Engineer: This site is a helical surface where greasy leucines and aromatic rings lie beside charged side chains, so a binder has to cover hydrocarbon without burying unpaired charge. The target is a TolC family protein from a Rhodospirillaceae bacterium.

Target: MKLSWQSLLTARNRLDLLENAVNIATEVFISRKKLREAGKETVINVLDAENEVSNAQINYTAASYDERLSIYQLLLSMGRLNPAFLNLS

Starting antibody Fv: VH: EVQLVESGGGLVKPGGSLRLSCAASGYSSLFRAMHWVRQAPGKGLEWIGYIRPFLGETHYNEKFKTRFTISVDKAKNSAYLQMNSLRAEDTAVYYCTREEKGQYYFAYWGQGTLVTVSS VL: DIQMTQSPSSLSASVGDRVTITCRASEDIDEFLAWYQQKPGKVPKLLIYDASNLQTGVPSRFSGTGSGTDYTLTISSLQPEDVATYFCQQYIFLSWTFGQGTKLEIK

Folding the sequences together gives this model.
């Protein structure tokens, strides 16, 4: 039980790191958009920053799915897997 | 510093509807769950549900699932609790709360907003 | 659902007393338990997390112990400002349930 819970807490810590990565990428993207509006940035660099936001968001989404899987594994190990948890959206 | 401010409480008749708001400020996050918890006068605390803003993922206490809906406006860093088919037993102070980083307990609480359901 | 039962429902004690409040879970919650303090007319405040860890800014007279289904909040020397209702709360498996509360008063 405690080892399975540690796996879930580890997954939550990874989500926190990936949250920070999305925030940083978003700040870079916003900054480059503003420089573009001022004529001090290329369209390619704005698109690259936008792609980095998308990549960070994909990584977070995958990690969120892994956290959900860790929850199901913990419930299964305890014999408590039930329809209410399977319907988490 | 994280701050949570609830609003929208008031007097409503049985069968009515009410929408509560929770505005968050300080360290902003699209990813940490925002929870709703209520406390009936002179009674204990009851968890209602949460939303994770980024994907809009919700999870509810089964007691409220059919009548209460949680939503988010990411641009305003705000969460909402839509309450329908209100009953006298729904009279309570409603709090929004936020989890501590990497944890599941409630480190941040708003001041609460009172909902009174009475004829 | 995991039910949380606090004991006692209320108590009176004198300043300087050692106060003990217990919380029993209907199932093993593996120390995923928090204690909250709610002073009259105020919002709940986190005191203890993970059964025994003191939250930043909370006086050291507060402590938590326990494992499995049985948990205890202790105030080593009761102070006048400790008049409040105390709640335990479990948070295992993305399920949040609270004890009914223990009202603490000064004699």
């Amino acid at each position: 039980m405690k080892l399975s819970w540690q796996s879930l807490l580890t997954a939550r810590n990874r989500l926190d790191l990936l949250e920070n990565a999305v925030n940083i990428a978003t700040e870079v993207f916003i900054s480059r958009k503003k420089l573009r509006e001022a004529g001090k940035e290329t369209v390619i660099n704005v698109l690259d920053a936008e792609n980095e936001v998308s990549n960070a968001q994909i990584n977070y989404t995958a990690a969120s799915y892994d956290e959900r899987l860790s929850i199901y594994q913990l419930l299964l190990s305890m014999g408590r897997l039930n329809p209410a948890f399977l319907n988490l959206s | 510093e994280v701050q949570l401010v609830e609003s929208g409480g008031g007097l409503v008749k049985p069968g009515g509807s009410l929408r509560l708001s929770c505005a968050a400020s300080g360290y902003s996050s699209l990813f940490r769950a925002m929870h709703w918890v209520r406390q009936a006068p002179g009674k204990g605390l009851e968890w209602i549900g949460y939303i994770r803003p980024f994907l809009g993922e919700t999870h509810y206490n089964e007691k409220f699932k059919t009548r209460f809906t949680i939503s988010v406006d990411k641009a305003k860093n705000s969460a909402y609790l839509q309450m329908n088919s209100l009953r006298a037993e729904d009279t309570a102070v409603y709090y929004c709360t936020r989890e501590e980083k990497g944890q599941y307990y409630f480190a941040y609480w708003g001041q609460g907003t009172l909902v009174t359901v009475s004829s | 659902d995991i039910q949380m039962t606090q004991s006692p429902s209320s108590l009176s004690a004198s300043v300087g007393d050692r106060v003990t409040i217990t919380c029993r879970a209907s199932e093993d919650i593996d120390e995923f338990l928090a204690w909250y303090q709610q002073k009259p007319g105020k919002v709940p405040k986190l005191l203890i997390y993970d059964a025994s860890n003191l939250q930043t800014g909370v006086p050291s007279r507060f402590s938590g112990t326990g494992s499995g289904t049985d948990y205890t909040l202790t105030i080593s020397s009761l102070q006048p400002e400790d008049v409040a209702t105390y709640f335990c709360q479990q948070y295992i498996f993305l399920s949040w349930t609270f004890g009914q509360g223990t009202k603490l008063e000064i004699k």

Analyst: The structures and binding changes here are all computed, not measured. Numbering runs sequentially along each chain. Antibody residues are marked heavy or light; unmarked residues are the target's. The starting antibody is our working design, and each trial is compared with the best so far.

Engineer: Is predicted binding enhanced by heavy Phe31Ile with heavy Gly56Asp?

Analyst: No, essentially unaltered. In CDR-H1, heavy Phe31 rests against Glu19, Val22 and Tyr60, contacts the isoleucine gives up. Heavy 56 makes no lasting contact either way. A new salt bridge from heavy Arg32 to Asp16 may compensate.

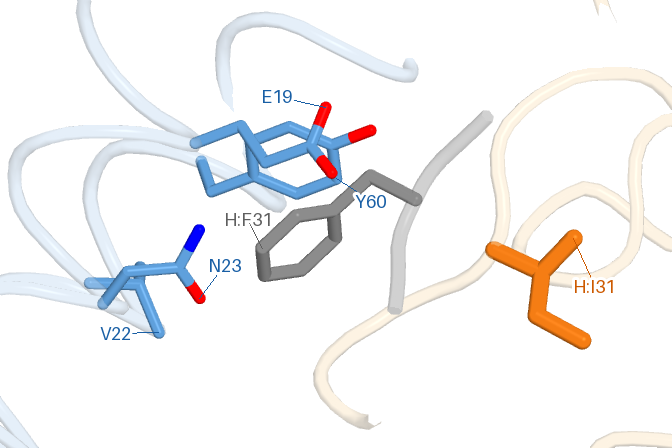
Heavy Phe31Ile near Glu19, Val22 and Tyr60, with the old side chain gray, the new one orange and target residues blue. In every panel, a dashed line is a polar contact in that particular model; only those that persist from model to model count as bonds in the text.

Engineer: What's the predicted verdict on heavy Phe31Ile with light Asp30Asn?

Analyst: Indifferent: no real change. The pose shifts, and this time the isoleucine meets Gln57 and Tyr60. Light 30, in CDR-L1, only grazes the target before and after.

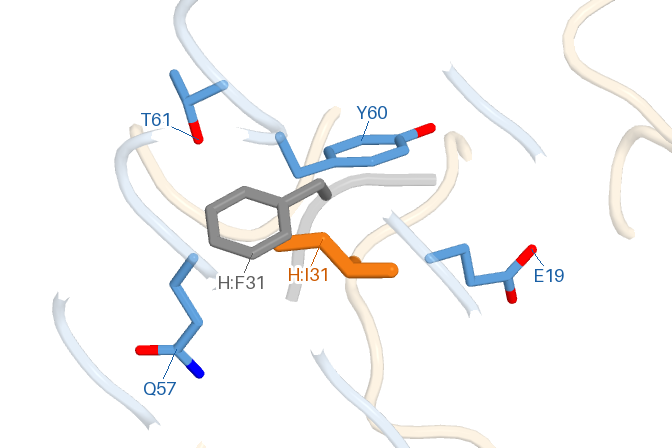
Heavy Phe31Ile near Gln57 and Tyr60, with the old binder laid onto the new pose.

Engineer: Is heavy Ser29Lys with heavy Glu99Asp a predicted improvement or regression?

Analyst: Neither; it performs on par. Heavy Ser29's hydrogen bond to Glu19 disappears, and the lysine finds no partner despite its complementary charge. Heavy 99, in CDR-H3, stays out of contact.

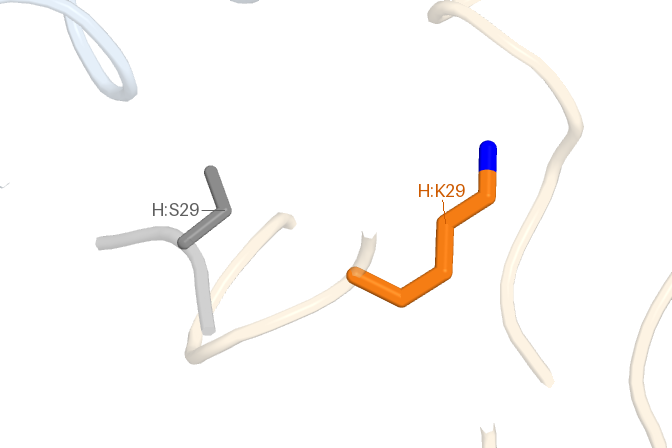
Heavy Ser29Lys, with the old binder laid onto the new pose and no target residue close enough to draw.

Engineer: Up, down or flat: how do heavy Tyr27Arg and light Phe32Leu affect modelled binding?

Analyst: Flat. Neither residue at heavy 27 engages the target. Light Phe32 covers Trp5 and Leu9, while the smaller leucine keeps only Trp5, apparently enough here.

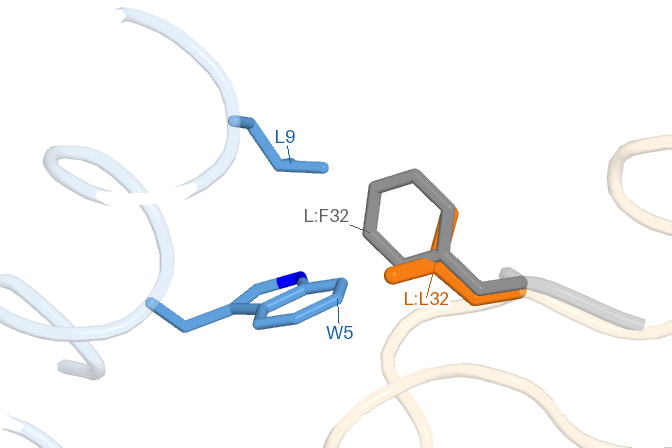
Light Phe32Leu near Trp5 and Leu9, with the old binder laid onto the new pose.

Engineer: Does heavy Tyr27Ser with heavy Thr58Arg gain or lose predicted affinity?

Analyst: Neither. Heavy 27 remains uninvolved. In CDR-H2, heavy Thr58 brushes Ser89, and the longer arginine merely brushes Leu88 too.

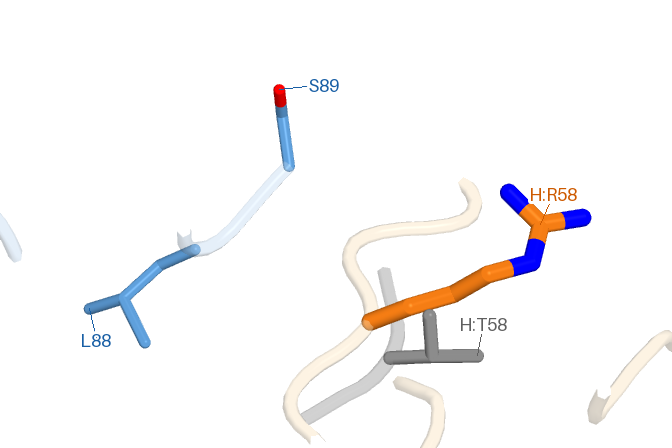
Heavy Thr58Arg near Leu88 and Ser89.

Engineer: Up, down or flat: predicted binding after heavy Tyr27Val and heavy Phe31Leu?

Analyst: Flat. Heavy 27 again contributes no contact, and leucine trades the ring's packing for a faint touch on Glu19. The pose shifts and heavy Leu55 picks up Tyr60, so the ring seems replaceable.

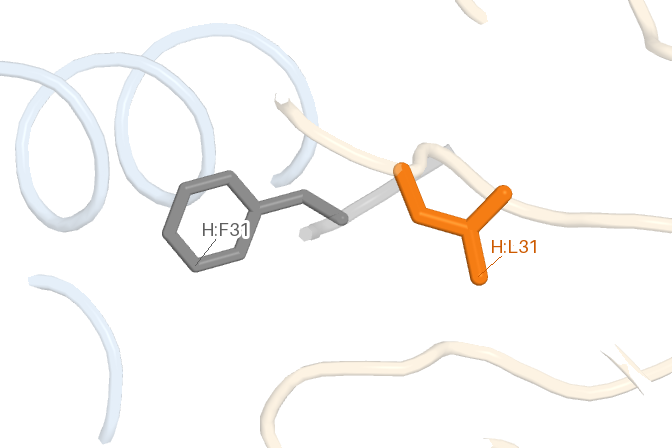
Heavy Phe31Leu, with the old binder laid onto the new pose and no target residue close enough to draw.

Engineer: Do heavy Ser29Gly and light Tyr91Asn enhance computed binding?

Analyst: No, it is essentially unaltered. Glycine lacks the hydroxyl that bonds to Glu19, and light 91, in CDR-L3, has no stable contact in either form. We still have the starting design.

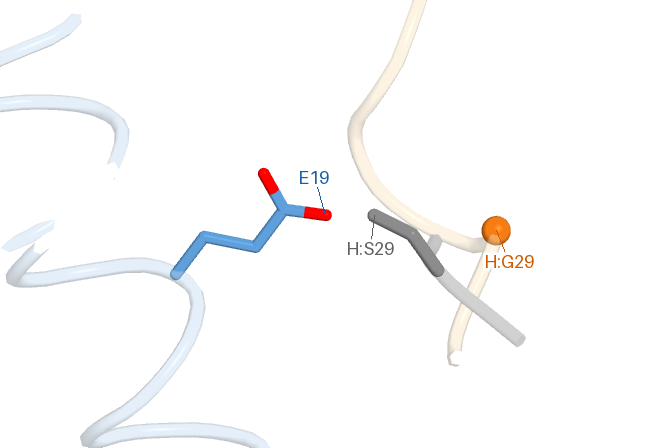
Heavy Ser29Gly beside Glu19.

Engineer: What's the predicted verdict on heavy Arg32Lys?

Analyst: Favorable: stronger binding. The arginine hardly reaches Glu19, whereas lysine, in a shifted pose, lies against it and forms salt bridges with both Asp16 and Glu19. Arginine pairs with Asp16 in several earlier variants without a net gain, so the compact ammonium group probably helps by engaging both acids. This becomes the working design.

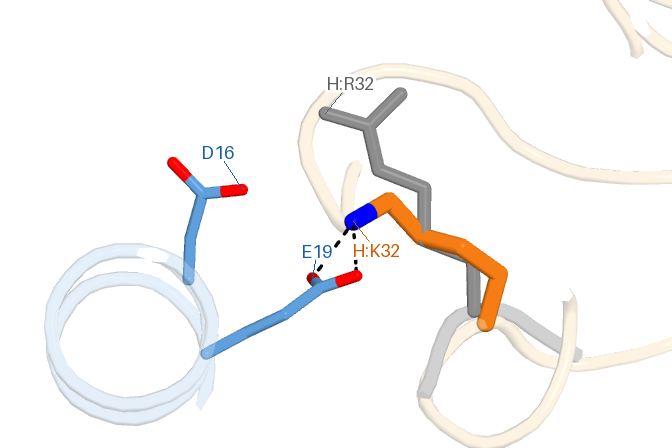
Heavy Arg32Lys beside Asp16 and Glu19.

Engineer: Is light Asp30Asn with light Leu94Thr an improvement or a regression in the model?

Analyst: An improvement. Light 30 goes from no stable contact to resting on Trp5, where a neutral amide may be easier to bury than a carboxylate. Light 94 keeps Ile71 but releases Leu8 and Leu74. The pose shifts again, adding hydrogen bonds from heavy Lys32 to Asn20 and heavy Tyr50 to Arg68. The credit can't be divided, and both mutations carry forward.

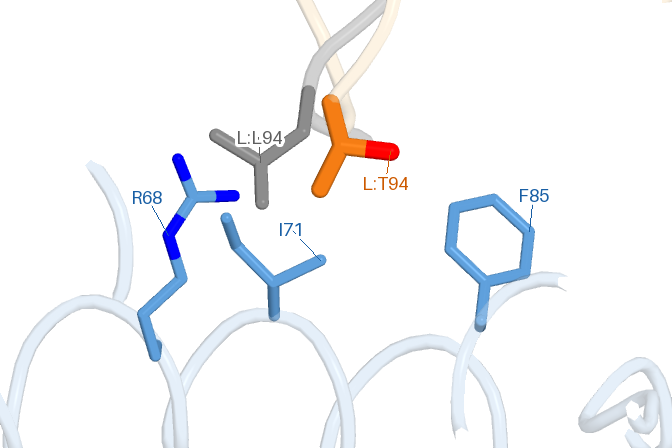
Light Leu94Thr near Arg68, Ile71 and Phe85, with the old binder laid onto the new pose.

Engineer: Up, down or flat: what do heavy Lys101His and light Ile92Glu do to predicted binding?

Analyst: Down, a long way. Beforehand, heavy Lys101 skims Arg12, Asn13 and Asp16, while light Ile92 sits against Trp5 and hydrogen-bonds to Arg12 through its backbone. The variant has no reliable pose, so its contacts are unknown. A carboxylate in that greasy spot could be costly, but the histidine may also be responsible.

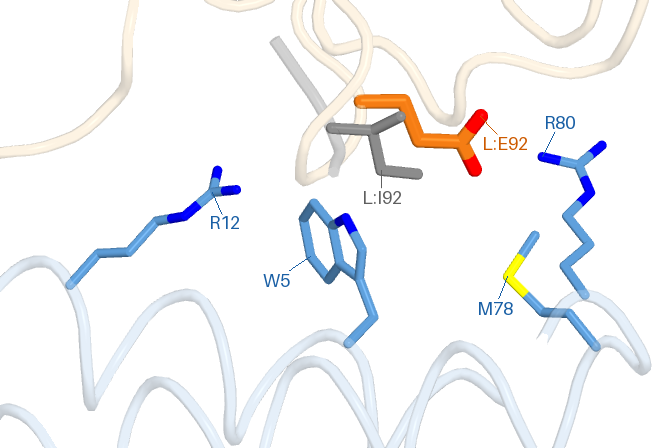
Light Ile92Glu near Trp5, Arg12, Met78 and Arg80.

Engineer: Does light Asn30Leu with light Thr94Leu gain or lose expected affinity?

Analyst: It loses affinity. Light 30 leaves Trp5 for Met1, while light 94 touches Ile71 either way. Heavy Tyr50 and heavy His59 lose Arg68, suggesting that the added bulk disturbs the wider fit. We keep asparagine and threonine.

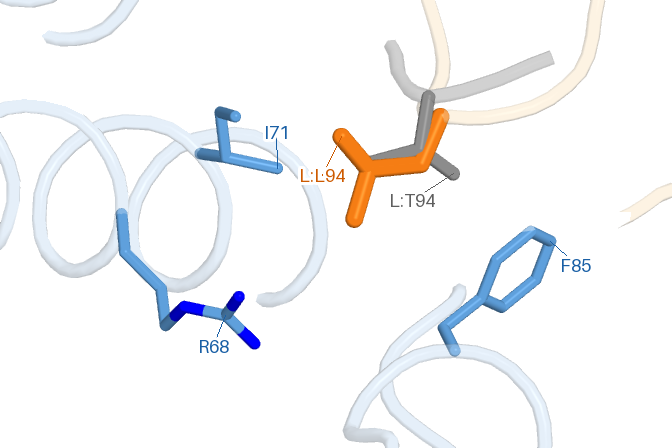
Light Thr94Leu near Arg68, Ile71 and Phe85.

Engineer: Predicted binding after heavy Phe31Leu and light Asp28Tyr: up, down or flat?

Analyst: Up. Heavy Phe31 by now only grazes Asn23, and the leucine's backbone hydrogen-bonds to it. Light 28 goes from brushing Trp5 to packing against Met78, plausibly because a ring suits methionine better than an acid does. Light Ile92 also gains Leu74. Neither mutation is tested alone, and both join the working design.

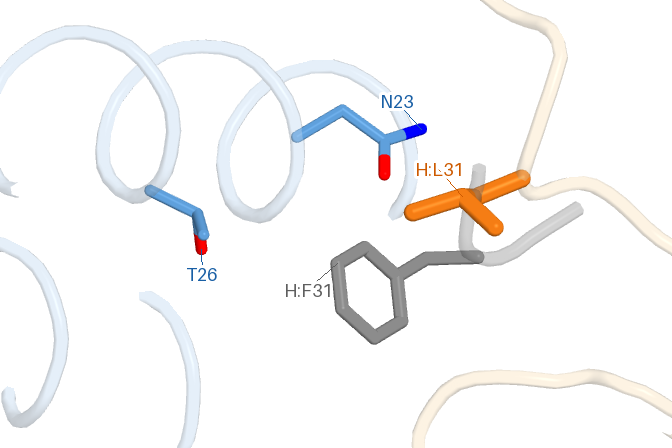
Heavy Phe31Leu near Asn23 and Thr26.

Engineer: Is modelled binding enhanced by heavy Tyr50Phe with heavy Phe54Asn?

Analyst: No, essentially unaltered. Removing the hydroxyl at heavy 50 costs the bond to Arg68. At heavy 54, asparagine retains the ring's contacts with Val22 and Tyr60, bonds to Asn23, and replaces packing on Gln57 with a backbone hydrogen bond. Gains and losses may cancel, and the working design stands.

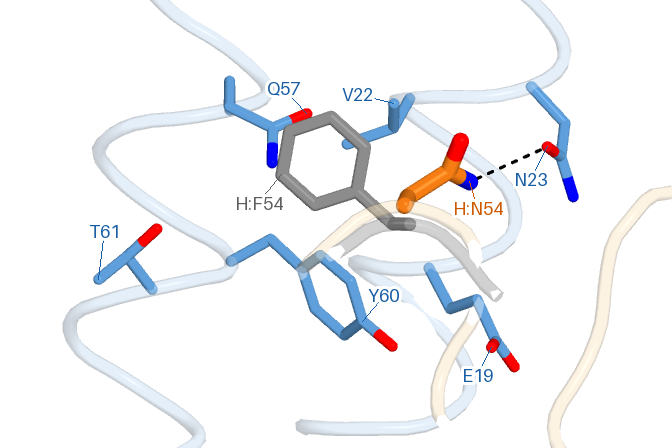
Heavy Phe54Asn near Val22, Asn23, Gln57 and Tyr60.

Engineer: What's the computed verdict on light Asn30Tyr with light Ile92Val?

Analyst: Unfavorable: weaker binding. Tyrosine extends light 30's reach from Trp5 to Leu74 and Met78. The shorter valine keeps the backbone bond to Arg12 but loses Leu74. Either that loss or crowding by the ring could explain it.

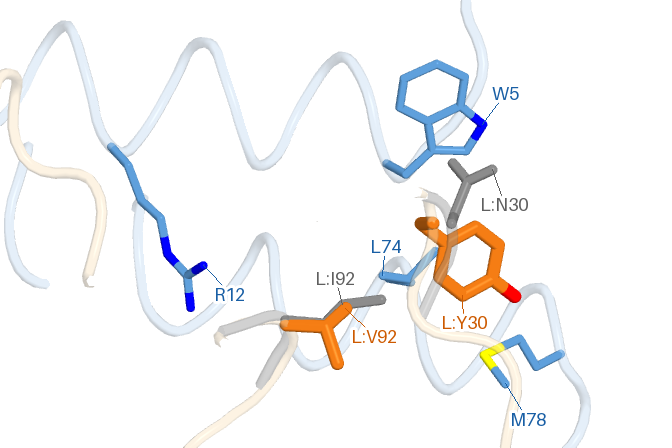
Light Asn30Tyr and light Ile92Val near Trp5, Arg12, Leu74 and Met78.

Engineer: Is heavy Gly102Ser a predicted improvement or regression?

Analyst: A regression. This CDR-H3 glycine just skirts Arg12 and Asp16, while serine presses against Leu15 and Asp16. Heavy Arg52 loses Leu15, and heavy Gln103 loses its bond to the Leu9 backbone. The loop may need glycine's small size or flexibility.

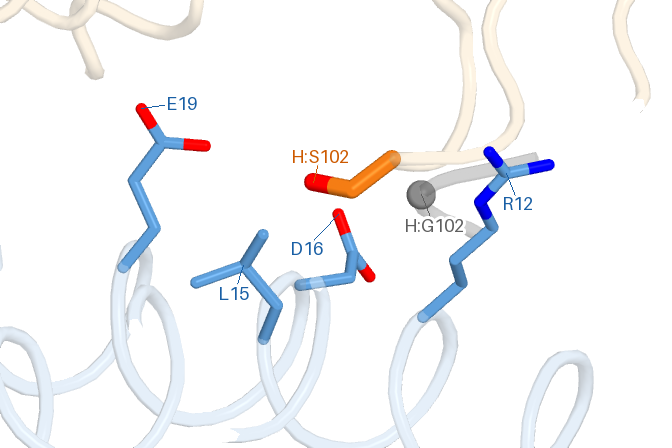
Heavy Gly102Ser near Arg12, Leu15 and Asp16.

Engineer: Up, down or flat: how does light Asn30Ile affect predicted binding?

Analyst: Down. Isoleucine keeps Trp5, adds a backbone hydrogen bond to it, and reaches Met1, Leu74 and Met78, so the contacts don't explain the decline. Still, the leucine, tyrosine and isoleucine variants all fare worse, suggesting a preference for a small polar residue, though only this trial isolates the position.

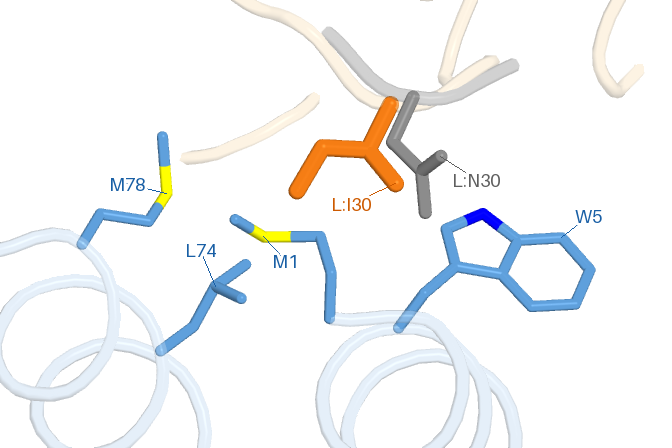
Light Asn30Ile near Met1, Trp5, Leu74 and Met78.

Engineer: Does heavy Gly56Asp gain or lose predicted affinity?

Analyst: It gains affinity, and we keep it. Neither residue has a stable target contact, so the effect is presumably indirect, perhaps through the shape of CDR-H2. Heavy Lys32 regains its salt bridge to Glu19, the heavy Ala33 backbone bonds to that acid again, and heavy Phe54 trades packing on Gln57 for Asn23. Paired with heavy Phe31Ile in the starting design, this mutation brings no gain, so context seems to matter.

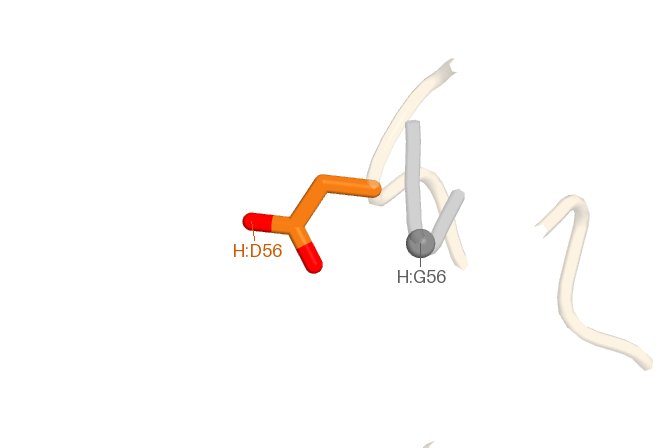
Heavy Gly56Asp, with no target residue close enough to draw.

Engineer: Which design is best overall?

Analyst: That one, carrying heavy Phe31Leu, Arg32Lys and Gly56Asp, and light Asp28Tyr, Asp30Asn and Leu94Thr. It is predicted to bind far better than the start, with a confidently modelled interface.

Final design: VH: EVQLVESGGGLVKPGGSLRLSCAASGYSSLLKAMHWVRQAPGKGLEWIGYIRPFLDETHYNEKFKTRFTISVDKAKNSAYLQMNSLRAEDTAVYYCTREEKGQYYFAYWGQGTLVTVSS VL: DIQMTQSPSSLSASVGDRVTITCRASEYINEFLAWYQQKPGKVPKLLIYDASNLQTGVPSRFSGTGSGTDYTLTISSLQPEDVATYFCQQYIFTSWTFGQGTKLEIK

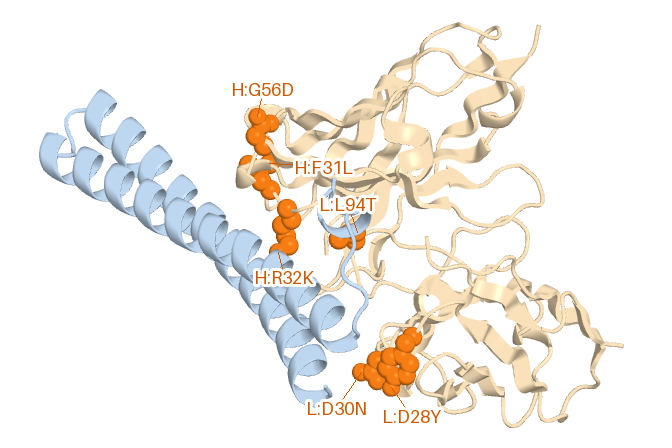
The final complex, with the target pale blue, the binder pale orange and side chains that differ from the start as orange spheres.

Engineer: So what does this target want from a binder?

Analyst: The predictions favor lysine at heavy 32 facing Asp16 and Glu19, with heavy Arg52 also pairing with Glu19. Heavy Phe54 and Leu55 cover the area around Tyr60, although asparagine seems tolerated at heavy 54. Arg12 lies against heavy Gln103 and Tyr104 and bonds to the backbone of light 91 to 93.

On the greasy patch around Trp5, Leu74 and Met78, the favored designs place rings or aliphatic side chains: light Tyr28, Phe32, Ile92 and Phe93. Beside them go the smaller, polar light Asn30 and Thr94. Away from direct contact, aspartate at heavy 56 helps in the final setting.

The predictions argue against larger hydrophobic residues at light 30, serine in place of heavy Gly102, and above all the combination of heavy His101 with light Glu92. Extra contact alone is no reason to expect stronger binding.